# Mutating a nanobody against a bacterial oxidoreductase

The target is an oxidoreductase from Betaproteobacteria.

Target sequence: MPELTPDNLIRYGRLQADASRRYEPAETDDPASGPPDEPDWVVSLSIWLKARDTLRTRRHPVAILLEPDAEPSDLLENGSRTIDATGIAFIAVNFPTYTDGRGYSIAQILRTHYGWRGELRAVGDVLIDTIHYQARCGFDSFAVKPGHDPVKALHALKTFSHHYQQGYMKPVEPELAGA

Starting nanobody, numbered sequentially along the chain: EVQLVESGGGLVQPGGSLRLSCAASGRTFDIILMAWYRQAPGKGRELVAGILGESFTKYADSVKGRFTISRDNAKNTLYLQMNSLRPEDTAVYYCAAASELSPSSNLYAEEAFDYWGQGTLVTVSS

Co-folded model of the target and the binder:
């Protein structure tokens, strides 16, 4: 009887509520205007690319959602080899079905080629059986699929972390240091 | 460094049942994805059924409702229960395993699997 509920986000070893909201502009809106300047907004990669100069000035950073067909190099700017994290709360990568593995490659590229040290979140079809592999690829937060037991998913992740070293450098937890 | 050995094949009448087993040995802790493939004479190998972890299964349309894949991690064994067998199920059945998931749009692509057994023959004939 899976009637729970808001604590489906595993982040830094803890269950918490997923307060994030997807920005989906109406047809009459300019999509480049972005969401209200409030916490917890997630924008598509296309909106980020159109509006990033404005979005970076917000009091509340946005997250960027990457679909499986995203090109991670689109996040690079001005000839840089690394991603400019200014104004980015986290990067999320969608797994639309558990059989689609393109998100694993995206995560590895972000971590090993483009120097992303911020939070990297797996979203979509995030299952108990795949969460530990997502962690090996560099994901450090996980929105567990509705209808699955997030407590079991957290236990599976902790058991895996105990048995294996991570395959990729894991970022330090974001702090309020001078930011 | 993972060895897979299939067993349980044989001759069976149409409508009959067989249970295939695949014993895995070596460094099996890392195996996350397992599958049964089959190859009929003169044809390429095709996915029959796959299992991610212990419970997330996928079946070829031609076997849905007749075949059941399951995995016993304590015994390092993959099973395929085959019921209501038909002559077109005649093939060599292969066990396959992967310790990494393919970064493609299909985790069950044949190329995703690093370890393969030698196969067990299933013949469905009256």
């Amino acid at each position: 009887m899976p009637e729970l509920t808001p604590d489906n986000l595993i982040r830094y070893g803890r269950l918490q509520a997923d307060a994030s909201r997807r920005y989906e502009p109406a047809e009459t809106d300019d999509p480049a205007s972005g969401p209200p300047d409030e916490p917890d907004w997630v924008v598509s990669l296309s909106i980020w690319l159109k509006a990033r100069d404005t979005l970076r000035t917000r009091r509340h950073p946005v997250a960027i959602l990457l679909e499986p067909d995203a090109e991670p190099s689109d996040l690079l700017e001005n000839g840089s080899r690394t991603i400019d994290a200014t104004g980015i709360a986290f990067i999320a990568v969608n797994f639309p079905t558990y059989t689609d593995g393109r998100g694993y490659s995206i995560a590895q590229i972000l971590r090993t080629h483009y120097g992303w040290r911020g939070e990297l979140r797996a979203v979509g079809d995030v299952l108990i059986d795949t969460i530990h592999y997502q962690a090996r690829c560099g994901f450090d937060s996980f929105a567990v699929k509705p209808g699955h037991d997030p407590v079991k998913a957290l236990h599976a992740l902790k058991t895996f972390s105990h048995h294996y070293q991570q395959g990729y450098m894991k970022p330090v937890e974001p702090e309020l240091a001078g930011a | 460094e993972v060895q897979l050995v299939e067993s349980g094949g044989g001759l069976v009448q149409p409508g009959g049942s067989l249970r295939l087993s695949c014993a895995a040995s070596g460094r099996t802790f890392d195996i996350i994805l397992m599958a049964w493939y089959r190859q009929a004479p003169g044809k390429g190998r095709e996915l029959v059924a796959g299992i991610l972890g212990e419970s997330f299964t996928k079946y070829a349309d031609s076997v849905k409702g007749r075949f059941t894949i399951s995995r016993d991690n304590a015994k390092n064994t993959l099973y395929l229960q085959m019921n209501s067998l038909r002559p077109e199920d005649t093939a060599v059945y292969y066990c396959a395993a992967a310790s990494e998931l393919s970064p493609s749009s299909n985790l069950y692509a044949e190329e995703a699997f690093d370890y393969w057994g030698q196969g067990t023959l299933v013949t469905v004939s009256s």

Every structure and every effect on binding described here comes from computation, not from an experiment.

## 1. Phe56 to Ser

The starting nanobody is our first template, the design a mutant is built on and compared with. Its Phe56, in CDR2, rests against the target's Tyr98, Leu127, Asp129 and His148. Is the Ser mutant predicted to strengthen or weaken binding?

It is predicted to strengthen it greatly, and becomes the template. Ser56 makes backbone hydrogen bonds with Tyr98 and Asp129, plus a side-chain bond to Asp129. The binder's Ser55 gains a backbone bond to Asp129, and its Leu107 meets target Gly101. The small side chain probably lets the loop settle close enough to bond.

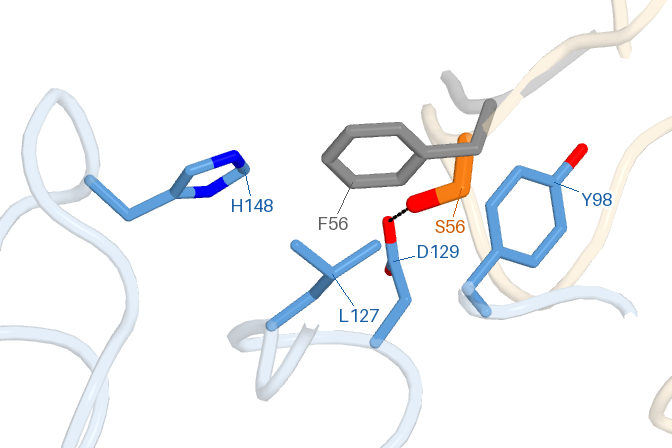
Phe56 (gray) to Ser (orange), with target Tyr98, Leu127, Asp129 and His148 in blue. Here and below, any dashes link polar atoms that lie close in one sampled model; the text goes by what most predictions agree on, which may be fewer bonds.

## 2. Ser56 to Asn

Ser56 now bonds with target Tyr98 and Asp129. What does changing it to Asn, also polar but larger, do to predicted affinity?

It lowers it, so Ser stays. Asn56 still bonds with both residues, but the binder loses the backbone bonds from Ser55 to Asp129 and from Thr57 to Tyr98, along with Leu107's contact with target Gly101. Even modest extra bulk seems to displace the neighbours.

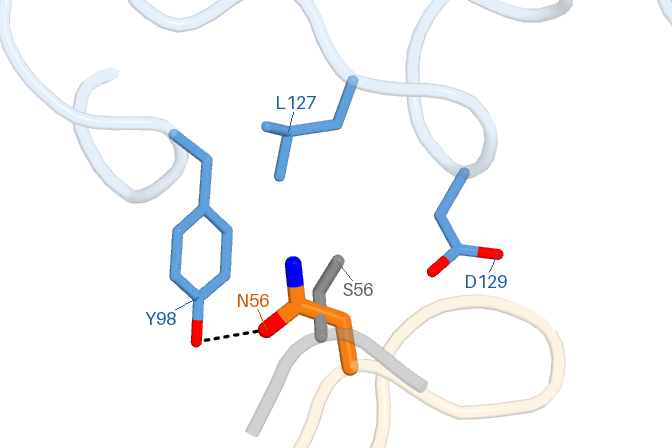
Ser56 to Asn, with target Tyr98, Leu127 and Asp129.

## 3. Ser99 to Phe

The binder's Ser99, in CDR3, has no lasting contact with the target. Does a mutation to Phe favour or disfavour binding?

It is predicted to favour binding, and Phe99 joins the template. Phe makes no lasting contact either, so the contacts do not explain the gain. An effect on the shape of CDR3 is one possibility.

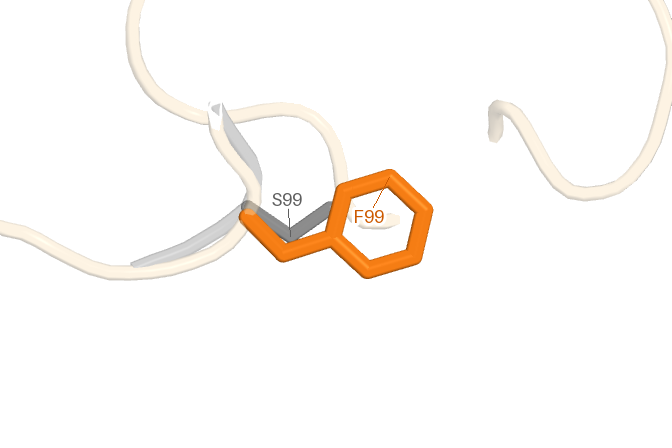
Ser99 to Phe, with no target residue near enough to draw.

## 4. Ser102 to Asp

Ser102, in CDR3, only grazes target Gly101. Might the Asp mutant be expected to bind more poorly?

Yes, far poorer binding is expected, and the template keeps Ser. The mutant cannot be placed reliably on the target, leaving no contacts to interpret. The loop may have little room for a larger, charged group here.

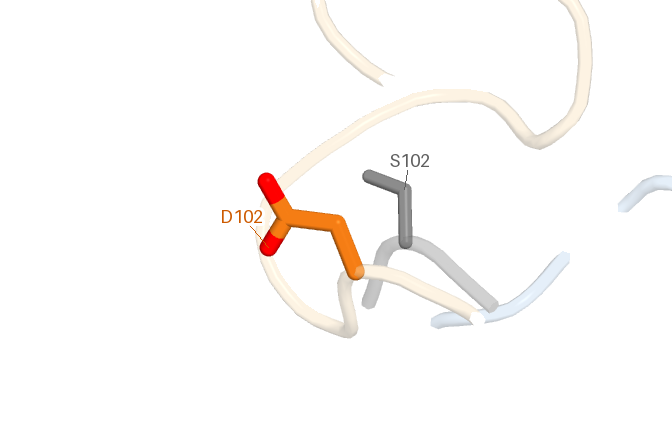
Ser102 to Asp, laid onto the template's pose, with no target residue near enough to draw.

## 5. Ser105 to Ala

The binder's Ser105, in CDR3, lies against target Arg102. Does the Ala mutant show enhanced affinity over the template?

No, predicted affinity is comparable, and Ser is retained. Ala105 lies against Arg102 too, which suggests that the serine hydroxyl adds little to this contact.

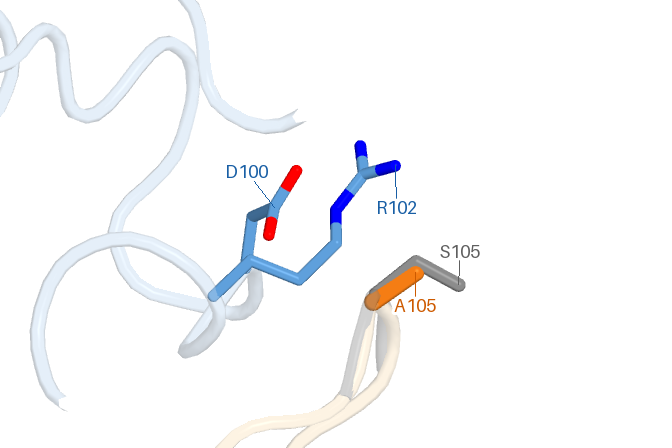
Ser105 to Ala, with target Asp100 and Arg102.

## 6. Ser56 to Trp

Return to Ser56 and its hydrogen bonds with target Tyr98 and Asp129. Is a Trp mutant predicted to strengthen or weaken binding?

It is predicted to weaken it severely, and is set aside. No dependable bound arrangement emerges. The likely difficulty is that a bulky indole cannot fit where the loop runs so close to the target.

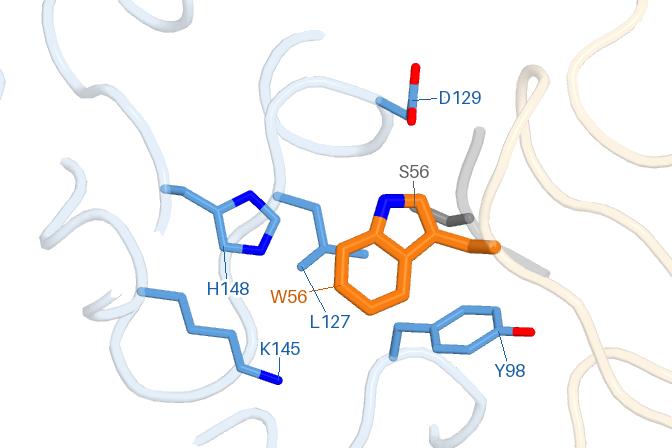
Ser56 to Trp, with target Tyr98, Leu127, Asp129, Lys145 and His148.

## 7. Pro103 to Gly

Pro103, in CDR3, sits against Ser105 in a target helix. What does swapping this rigid residue for flexible Gly do to affinity?

It leaves computed affinity about unchanged, and Pro stays. Gly103 only brushes the target's Gly101, Arg102 and Ser105, so neither the packing nor the stiffness of proline appears essential.

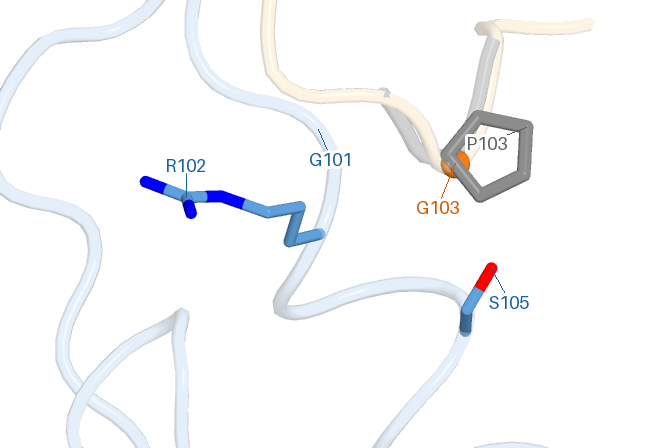
Pro103 to Gly, with target Gly101, Arg102 and Ser105.

## 8. Thr57 to Tyr

Thr57, in CDR2, makes a backbone hydrogen bond to target Tyr98. Does replacing it with Tyr favour or disfavour binding?

It does neither in the prediction, and the template is unchanged. Tyr57 keeps the bond, while the binder's Phe29 picks up a contact with target His163. A residue that bonds through its backbone can often change side chain, which probably applies here.

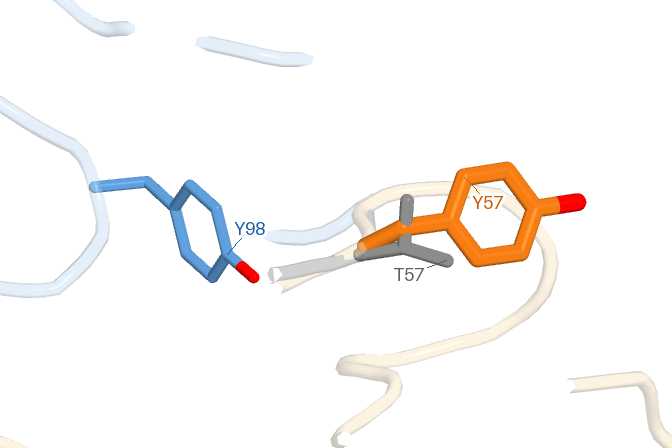
Thr57 to Tyr, with target Tyr98.

## 9. Leu107 to Ile

Leu107, in CDR3, pairs backbone to backbone with target Thr99 and presses against Thr99 and Gly101. Might the Ile mutant be expected to bind more poorly?

No, it is expected to bind better, and Ile107 is carried forward. It keeps the backbone bond and now packs against the target's Tyr98 and Thr99. Branching nearer the backbone may present its nonpolar surface better to the Tyr98 ring.

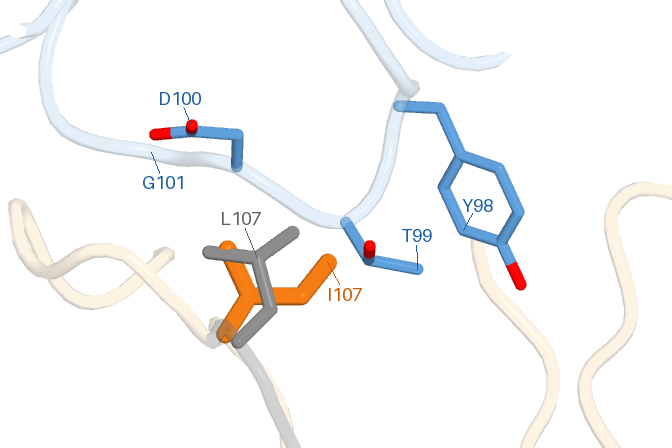
Leu107 to Ile, with target Tyr98, Thr99, Asp100 and Gly101.

## 10. Leu101 to Pro

Leu101, in CDR3, touches target Tyr104 and Tyr133, and its backbone hydrogen-bonds to Tyr133. Does the Pro mutant show enhanced affinity over the template?

No, modelled affinity is comparable, so Leu remains. Pro101 touches both tyrosines but loses the bond. Meanwhile the binder's Glu100 gains contact with Tyr133 and a salt bridge to target Arg136, and its Leu52 reaches target Thr130. These gains may offset the loss.

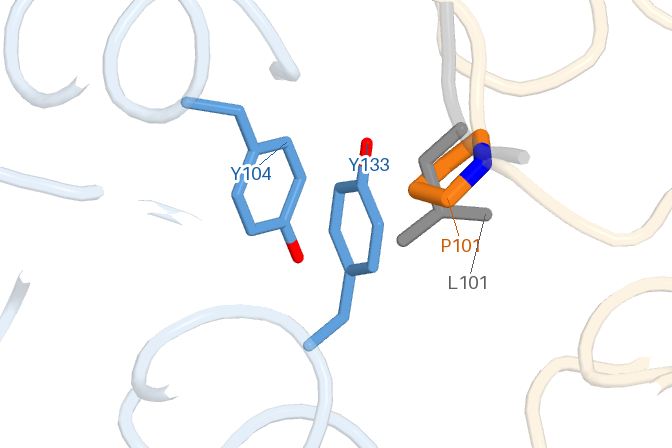
Leu101 to Pro, with target Tyr104 and Tyr133.

## 11. Ile107 to Thr

Ile107 lies against target Tyr98 and Thr99 and shares a backbone bond with Thr99. Is a mutation to Thr, similarly branched but smaller and polar, predicted to strengthen or weaken binding?

It is predicted to weaken it sharply, so Ile stays. Thr107 keeps the Thr99 contacts and adds a hydrogen bond to that residue's backbone, but no longer packs against Tyr98. Binder Leu52 meets target Thr130, and binder Glu100 forms a salt bridge with target Arg136. Apparently none of this makes up for the lost nonpolar bulk.

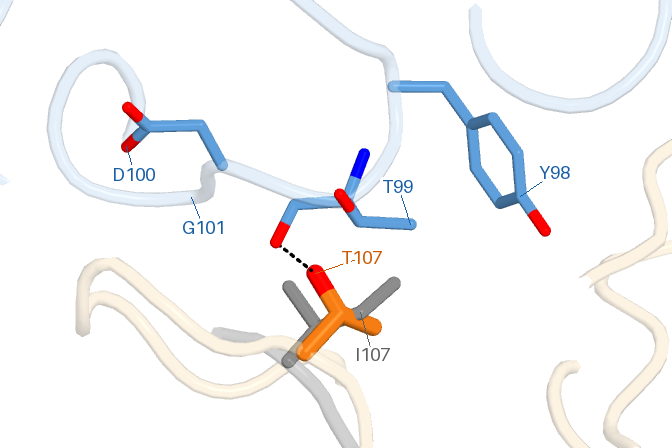
Ile107 to Thr, with target Tyr98, Thr99, Asp100 and Gly101.

## 12. Ser55 to Pro

Ser55, in CDR2, hydrogen-bonds to target Asp129 through both backbone and side chain. What does a mutation to Pro do to affinity?

It lowers predicted affinity and is not kept. Pro55 scarcely reaches Asp129, and the binder's Lys58 loses its backbone bond to target Tyr98. Proline has neither a backbone NH nor a hydroxyl to offer a carboxylate, which likely explains the decline.

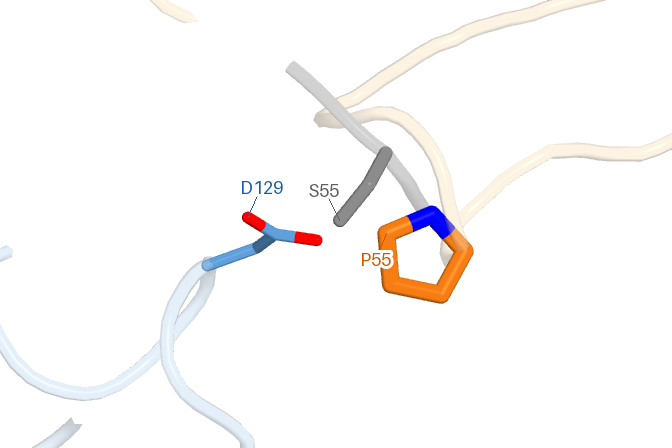
Ser55 to Pro, with target Asp129.

## 13. Phe29 to Tyr

In the current template, Phe29 of CDR1 has no consistent contact with the target. Does the Tyr mutant show enhanced affinity?

No, computed affinity is comparable, and Phe stays. Tyr29 rests against target His163 and Tyr164, but this patch seems to contribute little.

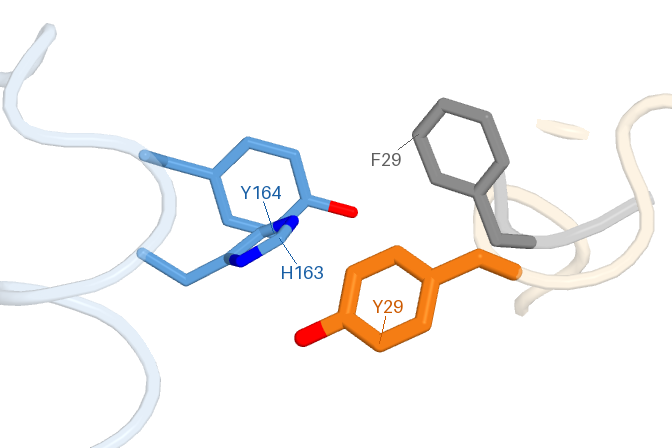
Phe29 to Tyr, with target His163 and Tyr164.

## 14. Ser56 to Tyr

Ser56 bonds with target Tyr98 and Asp129. Might a mutant with Tyr, which carries its hydroxyl on an aromatic ring, be expected to bind more poorly?

Yes, much poorer binding is expected, and Ser is retained. Tyr56 covers the target's Tyr98, Leu127, Asp129 and His148, as Phe did, and hydrogen-bonds to His148. Binder Leu52 and Glu100 also gain contacts, with target Thr130 and Tyr133 respectively. However, binder positions 54, 55 and 56 all lose their hydrogen bonds to Asp129, probably because the ring props the loop away.

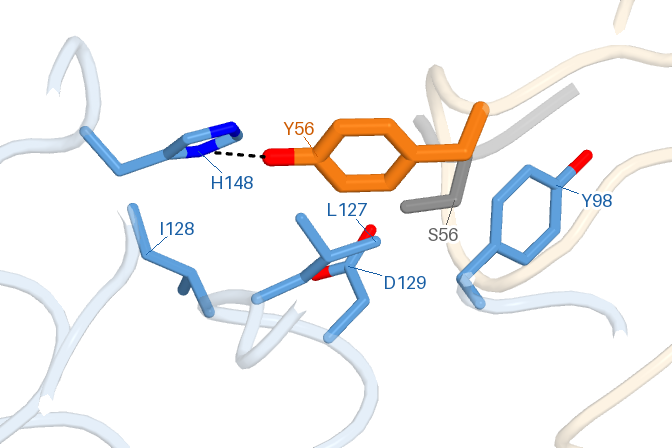
Ser56 to Tyr, with target Tyr98, Leu127, Ile128, Asp129 and His148.

## 15. Ile107 to Asn

Ile107 offers a hydrocarbon side chain to target Tyr98 and Thr99, beside its backbone bond with Thr99. Does a mutation to Asn favour or disfavour binding?

It is predicted to disfavour binding strongly, and the template stands. Asn107 keeps the Thr99 contacts and bonds to the backbone of Tyr98, while binder Leu52 meets target Thr130. Packing against Tyr98 is gone, though. As with Thr, an added hydrogen bond seems a poor trade for a hydrophobic side chain.

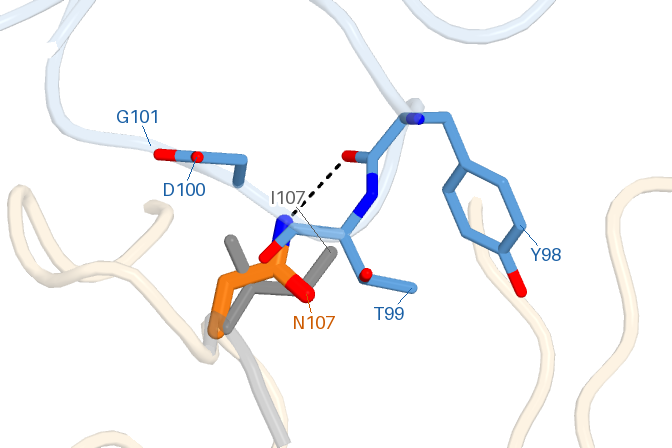
Ile107 to Asn, with target Tyr98, Thr99, Asp100 and Gly101.

## What this target wants from a binder

The best design of the series combines Phe56 to Ser, Ser99 to Phe and Leu107 to Ile. It is predicted to bind far better than the start, with a confidently modelled interface.

Final sequence: EVQLVESGGGLVQPGGSLRLSCAASGRTFDIILMAWYRQAPGKGRELVAGILGESSTKYADSVKGRFTISRDNAKNTLYLQMNSLRPEDTAVYYCAAAFELSPSSNIYAEEAFDYWGQGTLVTVSS

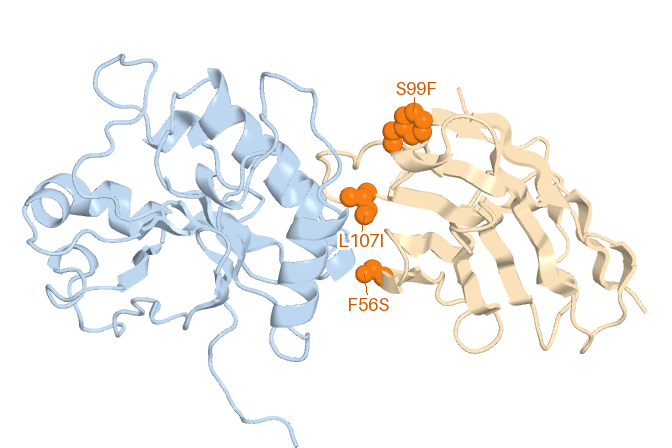
The final complex, with the target pale blue, the binder pale orange, and binder Ser56, Phe99 and Ile107 as orange spheres.

In CDR2, the predictions favour small hydrogen-bonding residues that let the backbone approach the target. Binder Glu54, Ser55 and Ser56 bond with target Asp129, while Ser56, Thr57 and Lys58 bond with target Tyr98. Keep Ser at 55 and 56, avoiding Pro at 55 and larger residues, especially aromatics, at 56.

In CDR3, they favour a hydrophobic residue at 107 against target Tyr98 and Thr99, with Ile ahead of Leu and far ahead of Thr or Asn. They also prefer Phe to Ser at binder position 99, and Ser to Asp at 102, for reasons the contacts do not reveal. Binder Leu101 packs against target Tyr104 and Tyr133, where Pro does about as well.

Other contacts go untested: binder Ile32 with target Tyr133, Leu52 with Tyr98 and Asp129, Ser104 with Gly101 and Arg102, and Tyr108 with Tyr98 and Thr99. The mutations tried at binder positions 29, 57, 103 and 105 make little predicted difference. Above all, the predictions favour preserving the close bonds to target Asp129 and the nonpolar packing at binder position 107 over collecting extra contacts at their expense.